A minibinder against TsaB from Chloroflexota

The most distinctive residue at this site is a glycine in a target helix, whose lack of a side chain leaves a low spot among alanine, isoleucine and methionine neighbours. The target is TsaB from Chloroflexota, the dimerization subunit of the tRNA threonylcarbamoyltransferase complex, and the binder has 92 residues.

Target sequence: MSRALDLGIDTASDDIALALLEGDVILAERRWHVAQNVSLDLLGGLDTLLRDASAERDELARIAVDIGPGGYGGLRAGVATAQGMAIALDVPLAGVVRLEVDAYPLLVGTRLGAPVVAVHDAGRSGIAWAAYALRAANTAPETVVEPRIGTPEECAAAAPAGTRWAGELTEPLLDALVTRGRAGEVERDTTRASGETGDALGGGDAGTAHGRSAVDLVRLARLHEAYGDPAGVDVVYLRPPPITRPNR

Starting binder: NDWEELQDELQELYDELKELLEEIEEDNDDDDDDDEDEAEVFADKLQALRMLLLFVDKGDNFERKMKKLEALKKEIKKNMEEYKEEVEEDRR

Here is the predicted structure of the unmutated complex.
Amino acid sequence: MSRALDLGIDTASDDIALALLEGDVILAERRWHVAQNVSLDLLGGLDTLLRDASAERDELARIAVDIGPGGYGGLRAGVATAQGMAIALDVPLAGVVRLEVDAYPLLVGTRLGAPVVAVHDAGRSGIAWAAYALRAANTAPETVVEPRIGTPEECAAAAPAGTRWAGELTEPLLDALVTRGRAGEVERDTTRASGETGDALGGGDAGTAHGRSAVDLVRLARLHEAYGDPAGVDVVYLRPPPITRPNR
Amino acid sequence: NDWEELQDELQELYDELKELLEEIEEDNDDDDDDDEDEAEVFADKLQALRMLLLFVDKGDNFERKMKKLEALKKEIKKNMEEYKEEVEEDRR
Repeated sequence: MSRALDLGIDTASDDIALALLEGDVILAERRWHVAQNVSLDLLGGLDTLLRDASAERDELARIAVDIGPGGYGGLRAGVATAQGMAIALDVPLAGVVRLEVDAYPLLVGTRLGAPVVAVHDAGRSGIAWAAYALRAANTAPETVVEPRIGTPEECAAAAPAGTRWAGELTEPLLDALVTRGRAGEVERDTTRASGETGDALGGGDAGTAHGRSAVDLVRLARLHEAYGDPAGVDVVYLRPPPITRPNR
Repeated sequence: NDWEELQDELQELYDELKELLEEIEEDNDDDDDDDEDEAEVFADKLQALRMLLLFVDKGDNFERKMKKLEALKKEIKKNMEEYKEEVEEDRR
């Protein structure tokens, strides 16, 4: 019988990640920094991923894609690629928010119920952030604070107390946390007790086991049971609406 | 008709969409208005259609695929026509 494989596609940053799983078995995984453009890199990366797994296109049973927030052009290219493939192969597609993918390694590696805040530097728009907690092993994380965009000061004020931080901890956010007396939430203090993260600052920006994984993307899609019609998957938009004048 | 005709029609749609996107980008170079939002929508559809054309095959689910591909074709054509009508209404 043909295999039923789960494909994960993550282009929410310039570090593109792909994964191919059969059940819990990781058949192939690739991660690289974008070399050309996201569309061309994805085409080559997908061909290599399938060859590494000795997999045929018709063995792809469903696709998970990171829907952002993230770098605008690359993110849209990844979502559009996943949609086109899912339609062509007639398989379901699941979207997963980048912030949850960023948080997931910390969620599974920390005490149940402890919040994790994930942060993305959205440039001139501010920072995009959300908070999650894992209430039980092998369940979908609970959203404690829905994804939103704001200033570093707004994030530092609204983020749950006692949280761990994942993602892109920018200097302005770190300054805002210090100003509010929350510097102790940055991971370096928790790593001294056991040495698991050594000299890393918080946030999973080390480019190792704590970075975004397309395997984790697939796992989150499964936990949320998010697979459905490819046409229903779209990029997350967190920008405030433009200021417009009322129509007369 | 059949599979080959639909694939030819999807290729023609891809070419038309690419031309439309190029026209939109020429008209709105460096602007950040509603036309840039339309350009983004059409760029997404272009990429999706490109990947579709590269990955689609006849396969075991041929008739279901044909039905979905016809629906996609109709949707993209409808979106392009709605955009063209909006542009003509706005020209005055």

The glycine is Gly84. At the start, the binder's second helix lies across it, running from the target's Tyr72 and Arg76 to its Arg57, while basic residues on the third helix meet the target's Asp90. All structures and effects described here are computed, by comparing predicted complexes, and none is measured. Each trial makes one or more replacements in the baseline, the best binder so far.

1. The outcome of leucine 52 to phenylalanine and lysine 68 to histidine is a predicted loss of binding. The binder's Leu52 sits against the target's Gly84, Ile87 and Ala88, and the ring keeps the latter two but leaves the glycine. His68 only grazes the target's Ile87 and Asp90, where the lysine forms a salt bridge to Asp90. Either change could be responsible.

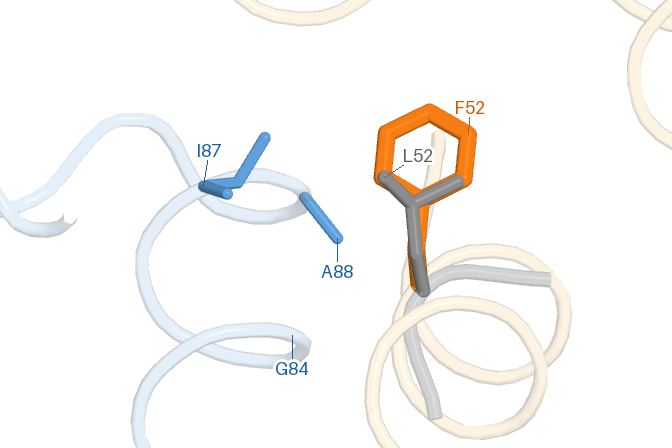
Leucine 52 to phenylalanine beside Gly84, Ile87 and Ala88, with the old side chain gray, the new one orange and the target's residues blue. These views use one predicted model apiece and draw its polar contacts as dashes; the discussion ignores those that don't recur across predictions.

2. With leucine 52 to lysine, lysine 65 to arginine, lysine 68 to glutamine and leucine 72 to tyrosine, computed binding falls far below the baseline. No reliable complex emerges, so there are no new contacts to read. A charge on the nonpolar patch around the target's Gly84 is a plausible cause, but the set also alters both binder lysines that reach the target's Ala88 and Asp90.

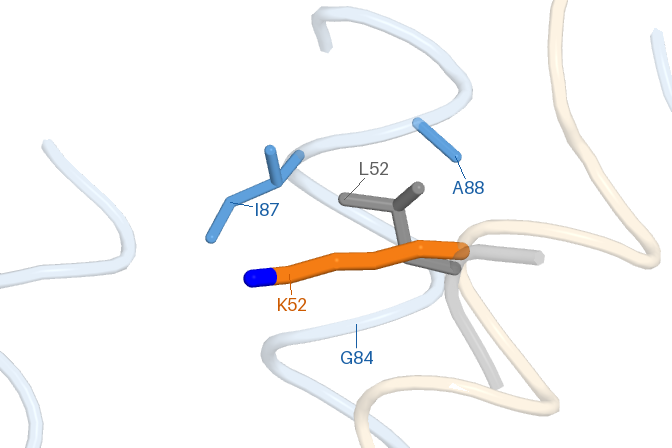
Leucine 52 to lysine, with the target's Gly84, Ile87 and Ala88.

3. Introducing leucine 52 to glutamate greatly decreases predicted affinity. This replacement alone is enough to leave the binder's placement uncertain. The target's Gly84, Ile87 and Ala88 offer a carboxylate no charged partner, so the likely cost is stripping water from it while giving up the leucine's hydrophobic contact.

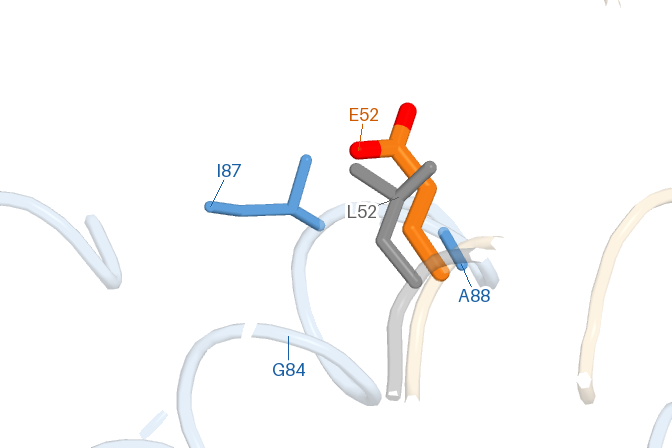
Leucine 52 to glutamate, with the target's Gly84, Ile87 and Ala88.

4. For glutamate 40 to methionine, aspartate 44 to asparagine, valine 56 to methionine and arginine 64 to lysine, modelled binding stays about level. Met40 keeps the target's Tyr72 and adds Gly73, while Met56 draws back from its Ala88. Asn44 still rests on the target's Arg76 but has no salt bridge, and Lys64 loses the one to its Asp90. The hydrogen bond from the binder's Lys65 to the Ala88 backbone also goes. Gains and losses may cancel, but the contacts do not show why so little changes. The baseline stays.

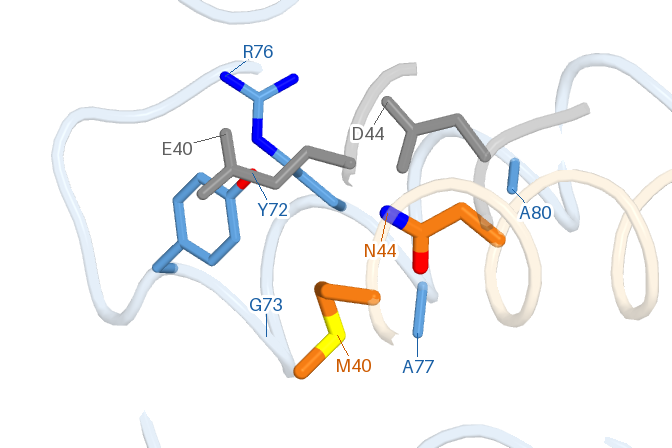
Aspartate 44 to asparagine and glutamate 40 to methionine, near the target's Tyr72, Gly73 and Arg76.

5. Under glutamine 47 to proline, methionine 51 to phenylalanine, phenylalanine 55 to tyrosine and asparagine 61 to lysine, the predicted interaction is strongly disfavoured. The binder cannot be placed with confidence. Its Gln47 normally hydrogen bonds to the target's Thr81, which proline cannot do, and proline also disrupts a helix. A rigid ring at 51 might crowd the target's Gly84 and Met85 too, though no single replacement can be blamed.

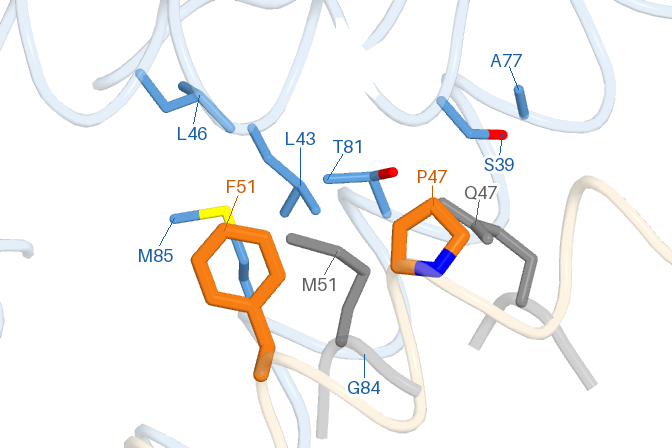
Methionine 51 to phenylalanine and glutamine 47 to proline, near the target's Ser39, Leu43, Thr81, Gly84 and Met85.

6. Glutamine 47 to isoleucine with valine 56 to tyrosine seems, in the prediction, to hurt binding badly. Again no dependable complex forms. Isoleucine has no amide for the target's Thr81, and tyrosine puts a large ring in the binder loop next to the target's Ala88. Both trials that remove Gln47 fare poorly, which suggests that it matters without proving so.

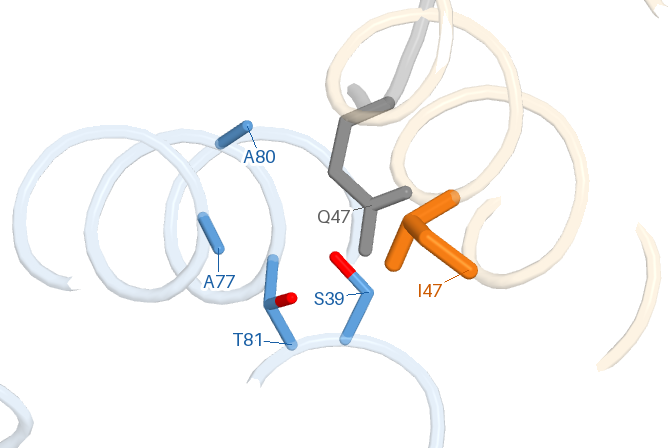
Glutamine 47 to isoleucine, with the target's Ser39, Ala77, Ala80 and Thr81.

7. The outcome of glutamate 40 to aspartate is an improvement in predicted binding. The glutamate, on the binder's second helix, leans on the target's Tyr72, whereas the shorter aspartate only brushes its Arg76. The negative charge remains near that arginine, but the contacts do not account for the gain. Asp40 enters the baseline.

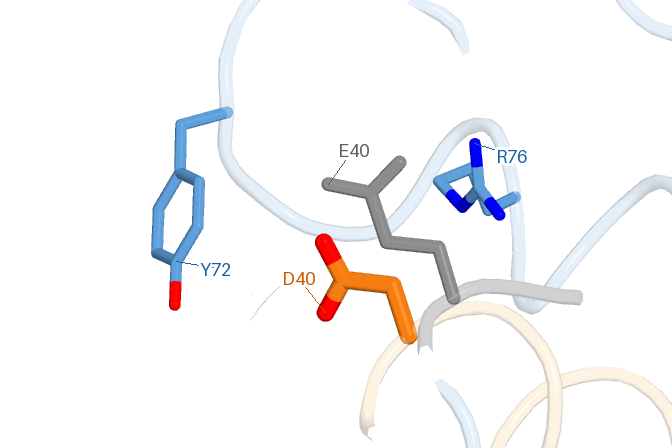
Glutamate 40 to aspartate, with the target's Tyr72 and Arg76.

8. Computed against the new baseline, leucine 52 to phenylalanine is negative for binding. As in trial 1, the ring meets the target's Ile87 and Ala88 but misses Gly84, and here the binder's Val56 also comes away from Ala88. With the replacement isolated, hydrophobicity alone is evidently not enough. Leucine's branched tip probably fits this shallow surface better than a flat ring.

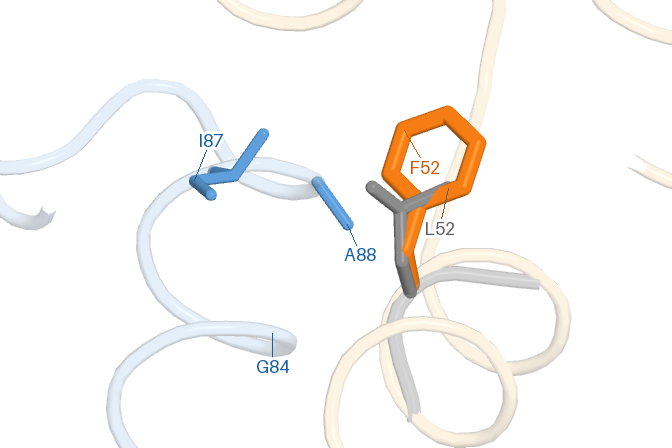
Leucine 52 to phenylalanine, with the target's Gly84, Ile87 and Ala88.

9. Introducing aspartate 60 to lysine leaves predicted affinity essentially unchanged. The residue lies in the loop between the binder's second and third helices, and neither side chain makes lasting contact with the target. That is probably why even a charge reversal is tolerated. The baseline keeps the aspartate.

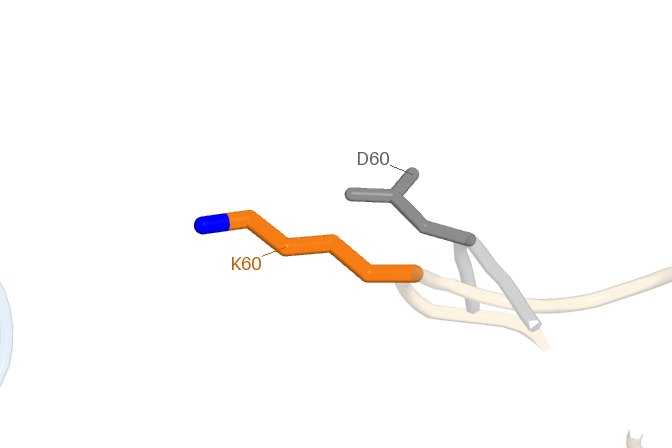
Aspartate 60 to lysine, with no target residue near enough to draw.

10. With aspartate 44 to tryptophan, alanine 48 to aspartate, leucine 52 to phenylalanine and arginine 64 to valine, modelled binding deteriorates severely. No trustworthy pose remains. The set removes the side chains that form salt bridges to the target's Arg76 and, from position 64, to its Asp90, and it puts a charge where the binder's Ala48 meets the target's Ala80. Phe52 is already unfavourable alone, and the others may compound it.

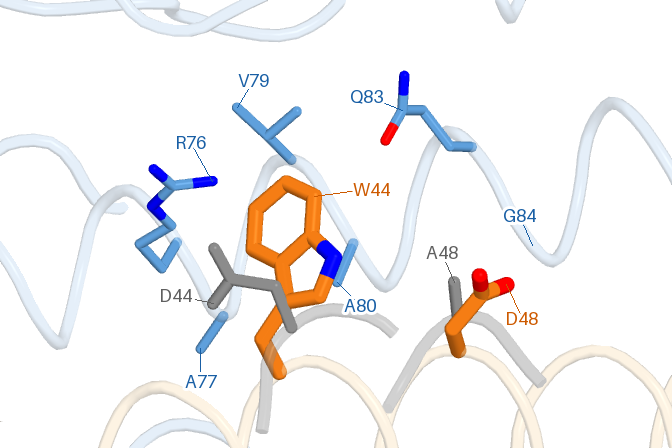
Aspartate 44 to tryptophan and alanine 48 to aspartate, near the target's Arg76, Ala80, Gln83 and Gly84.

11. Under methionine 51 to alanine and leucine 54 to valine, the interaction is predicted to be favoured. Ala51 keeps the target's Thr81 and Gly84 but gives up Leu43 and Met85. Val54 also leaves Leu43, retaining its backbone hydrogen bond to the target's Arg57. The binder's Arg50 now lies against Leu43, while its Arg64 sits less closely on the target's Asp90. Smaller side chains may let the helix seat better, although their contributions cannot be separated. Both are carried forward.

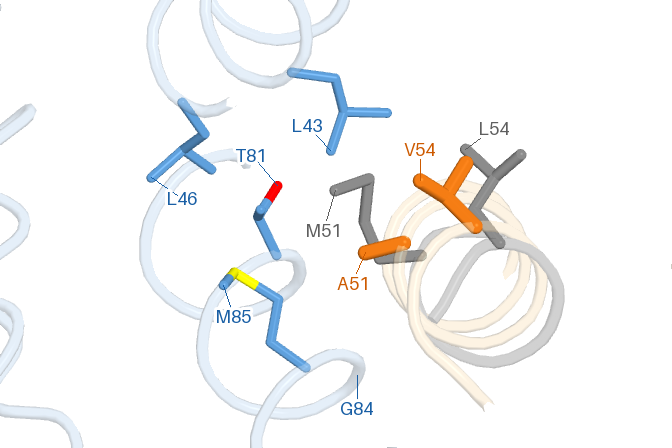
Methionine 51 to alanine and leucine 54 to valine, near the target's Leu43, Thr81, Gly84 and Met85.

12. Arginine 50 to asparagine, valine 54 to alanine, valine 56 to leucine and lysine 65 to serine together appear to hurt computed binding. Asn50 scarcely reaches the target's Leu43, and Ser65 has only a faint contact with its Asp90, where the lysine lies along both Leu89 and Asp90. Ala54 and Leu56 preserve the old contacts. The binder's Arg64 settles back against Asp90, but its Asp57 approaches the target's like-charged Asp58. Lost reach and repulsion could both contribute.

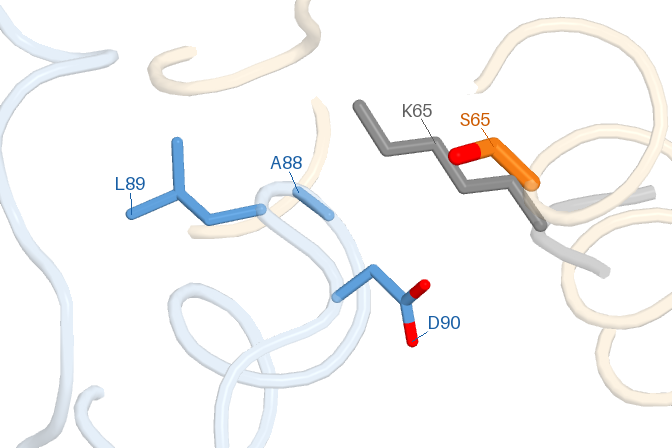
Lysine 65 to serine, with the target's Ala88, Leu89 and Asp90.

13. The outcome of aspartate 44 to isoleucine is a loss in predicted binding. Isoleucine still touches the target's Arg76 but cannot form the salt bridge. Asparagine also loses that bridge in trial 4, with no net penalty among its companion replacements, so the cost here may reflect a nonpolar group beside the arginine as well as the missing charge.

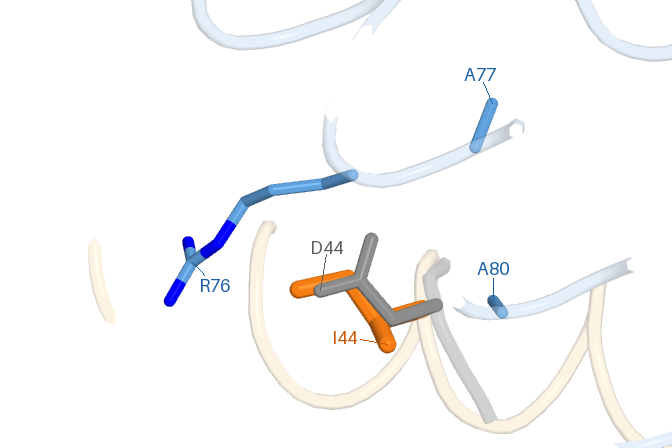
Aspartate 44 to isoleucine, with the target's Arg76, Ala77 and Ala80.

14. For lysine 65 to asparagine with methionine 80 to isoleucine, the computed effect on binding is negative. Asn65 loses the target's Leu89 and only skims Ala88 and Asp90, and the binder's Val56 slips off Ala88. Binder position 80 stays clear of the target with either side chain. The shortened, uncharged residue at 65 is the likelier cause, echoing trial 12, though an effect of Ile80 on the binder's fold is possible.

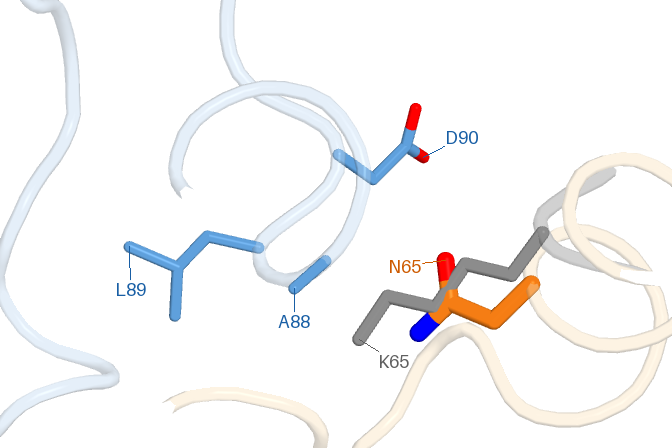
Lysine 65 to asparagine, with the target's Ala88, Leu89 and Asp90.

15. Introducing alanine 48 to phenylalanine, phenylalanine 55 to tyrosine, aspartate 60 to lysine and leucine 72 to valine increases predicted affinity. Where Ala48 touches the target's Ala80, Phe48 spreads over its Gln83, Gly84 and Ile87. Tyr55 keeps the target's Arg57, Met85 and Leu89 and adds its Leu50. Lys60 remains away from the interface, Val72 grazes the target's Ile87 as the leucine does, and the binder's Val56 loosens from Ala88. The broader aromatic contacts are the probable source of the gain, but neither ring is tested alone. All four replacements join the baseline.

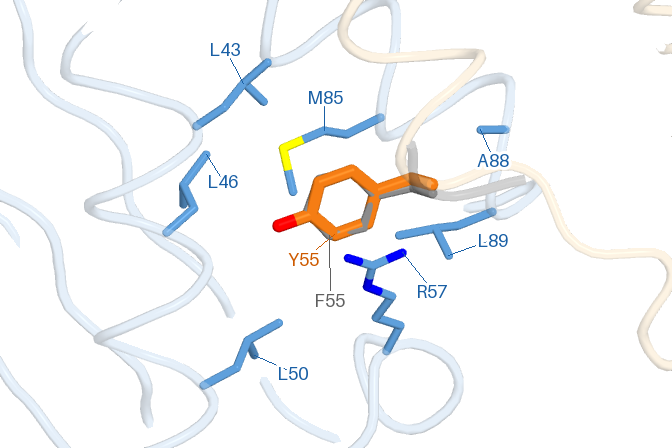
Phenylalanine 55 to tyrosine, among the target's Leu50, Arg57, Met85 and Leu89.

16. With asparagine 61 to phenylalanine, modelled binding weakens. In this baseline the binder's Asn61 hydrogen bonds from its loop to the target's Asp90. Phenylalanine finds no lasting partner, and the return of the binder's Val56 to the target's Ala88 does not make up for it. This edge of the site appears to suit a hydrogen bond donor.

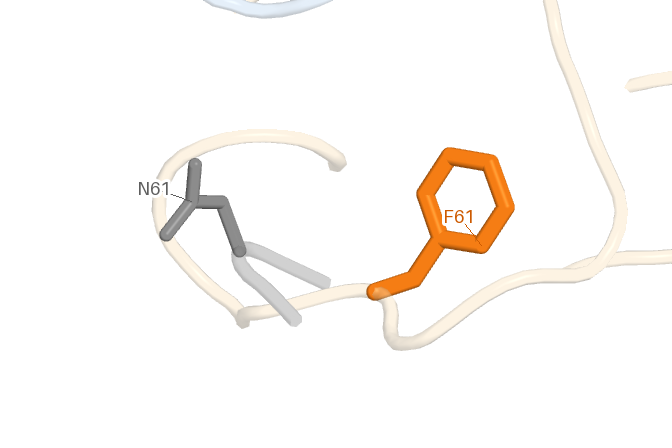
Asparagine 61 to phenylalanine, with the old binder laid onto the new pose and no target residue near enough to draw.

17. Under aspartate 40 to methionine, the predicted interaction is largely unaffected. By now Asp40 both rests against the target's Tyr72 and hydrogen bonds to it. Methionine keeps the contact without the bond, perhaps compensating with its nonpolar surface against the ring. The position does not seem to need an acid, although the baseline retains Asp40.

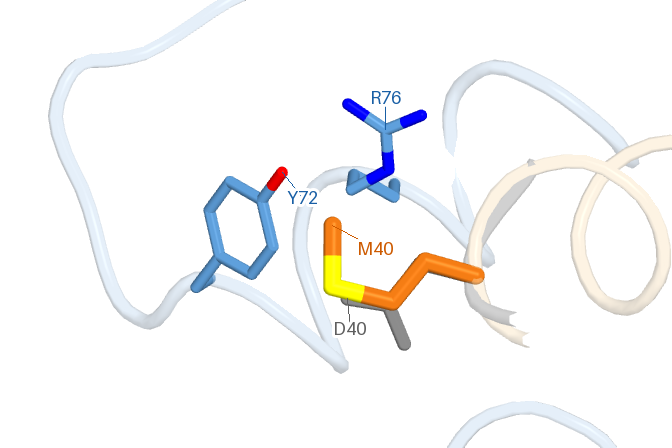
Aspartate 40 to methionine, with the target's Tyr72 and Arg76.

18. Aspartate 34 to methionine, aspartate 40 to tryptophan, leucine 52 to histidine and valine 56 to tryptophan seem to hurt computed binding severely. His52 touches the target's Gly84 and Ala88 but loses Ile87, which the binder's Leu69 now meets. Trp40 covers the target's Tyr72 and Gly73 without the hydrogen bond, Trp56 hardly engages Ala88, and Met34 stays off the target. The binder's Lys65 gains contact with the target's Asp90, while its Gln47 leaves the target's Ser39. His52 is a reasonable suspect given the other results there, but the size of the loss is not clear from the contacts.

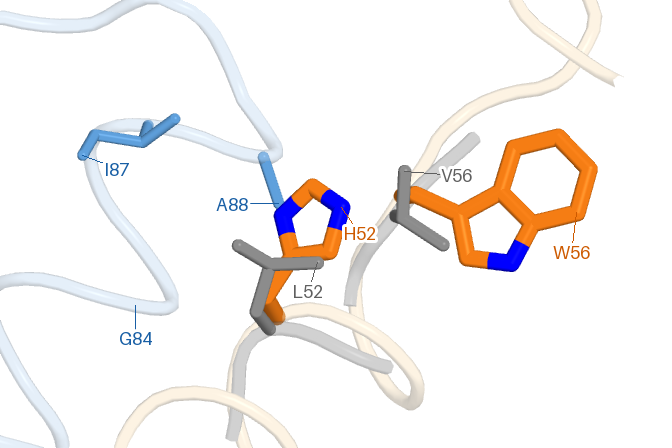
Leucine 52 to histidine and valine 56 to tryptophan, near the target's Gly84, Ile87 and Ala88.

The best design is the one from trial 15, carrying Asp40, Phe48, Ala51, Val54, Tyr55, Lys60 and Val72. Its modelled interface is confident, and its predicted binding is far better than that of the start.

Final binder: NDWEELQDELQELYDELKELLEEIEEDNDDDDDDDEDEADVFADKLQFLRALLVYVDKGKNFERKMKKLEAVKKEIKKNMEEYKEEVEEDRR

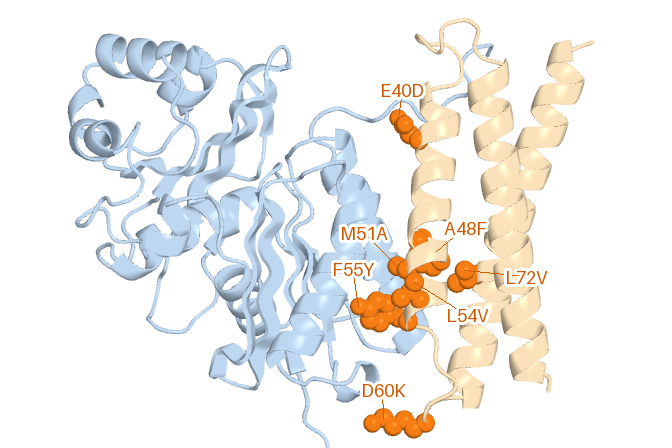
The final complex, with the target pale blue, the binder pale orange and the side chains that differ from the start as orange spheres.

For this target, the predictions favour a well-fitted nonpolar centre over Gly84. Leucine at binder position 52 is the best-supported choice, since every design that replaces it does worse. Around it they favour phenylalanine at 48, small residues at 51 and 54, and tyrosine at 55 reaching the target's Leu50 and Met85, although these gains come in groups. The binder's Arg50 covers the target's Leu43.

On either side, the predictions favour polar partners. The binder's Asp44 pairs with the target's Arg76, and its Gln47 hydrogen bonds to the target's Thr81. At the other end, the binder's Asn61, Arg64 and Lys68 meet the target's Asp90, while its Lys65 reaches the backbone of the target's Ala88. Binder position 40 accepts aspartate or methionine, and position 60 either charge. The replacements to avoid are a charge or ring at 52, isoleucine at 44 and phenylalanine at 61, and, on less direct evidence, any that remove Gln47 or shorten Lys65.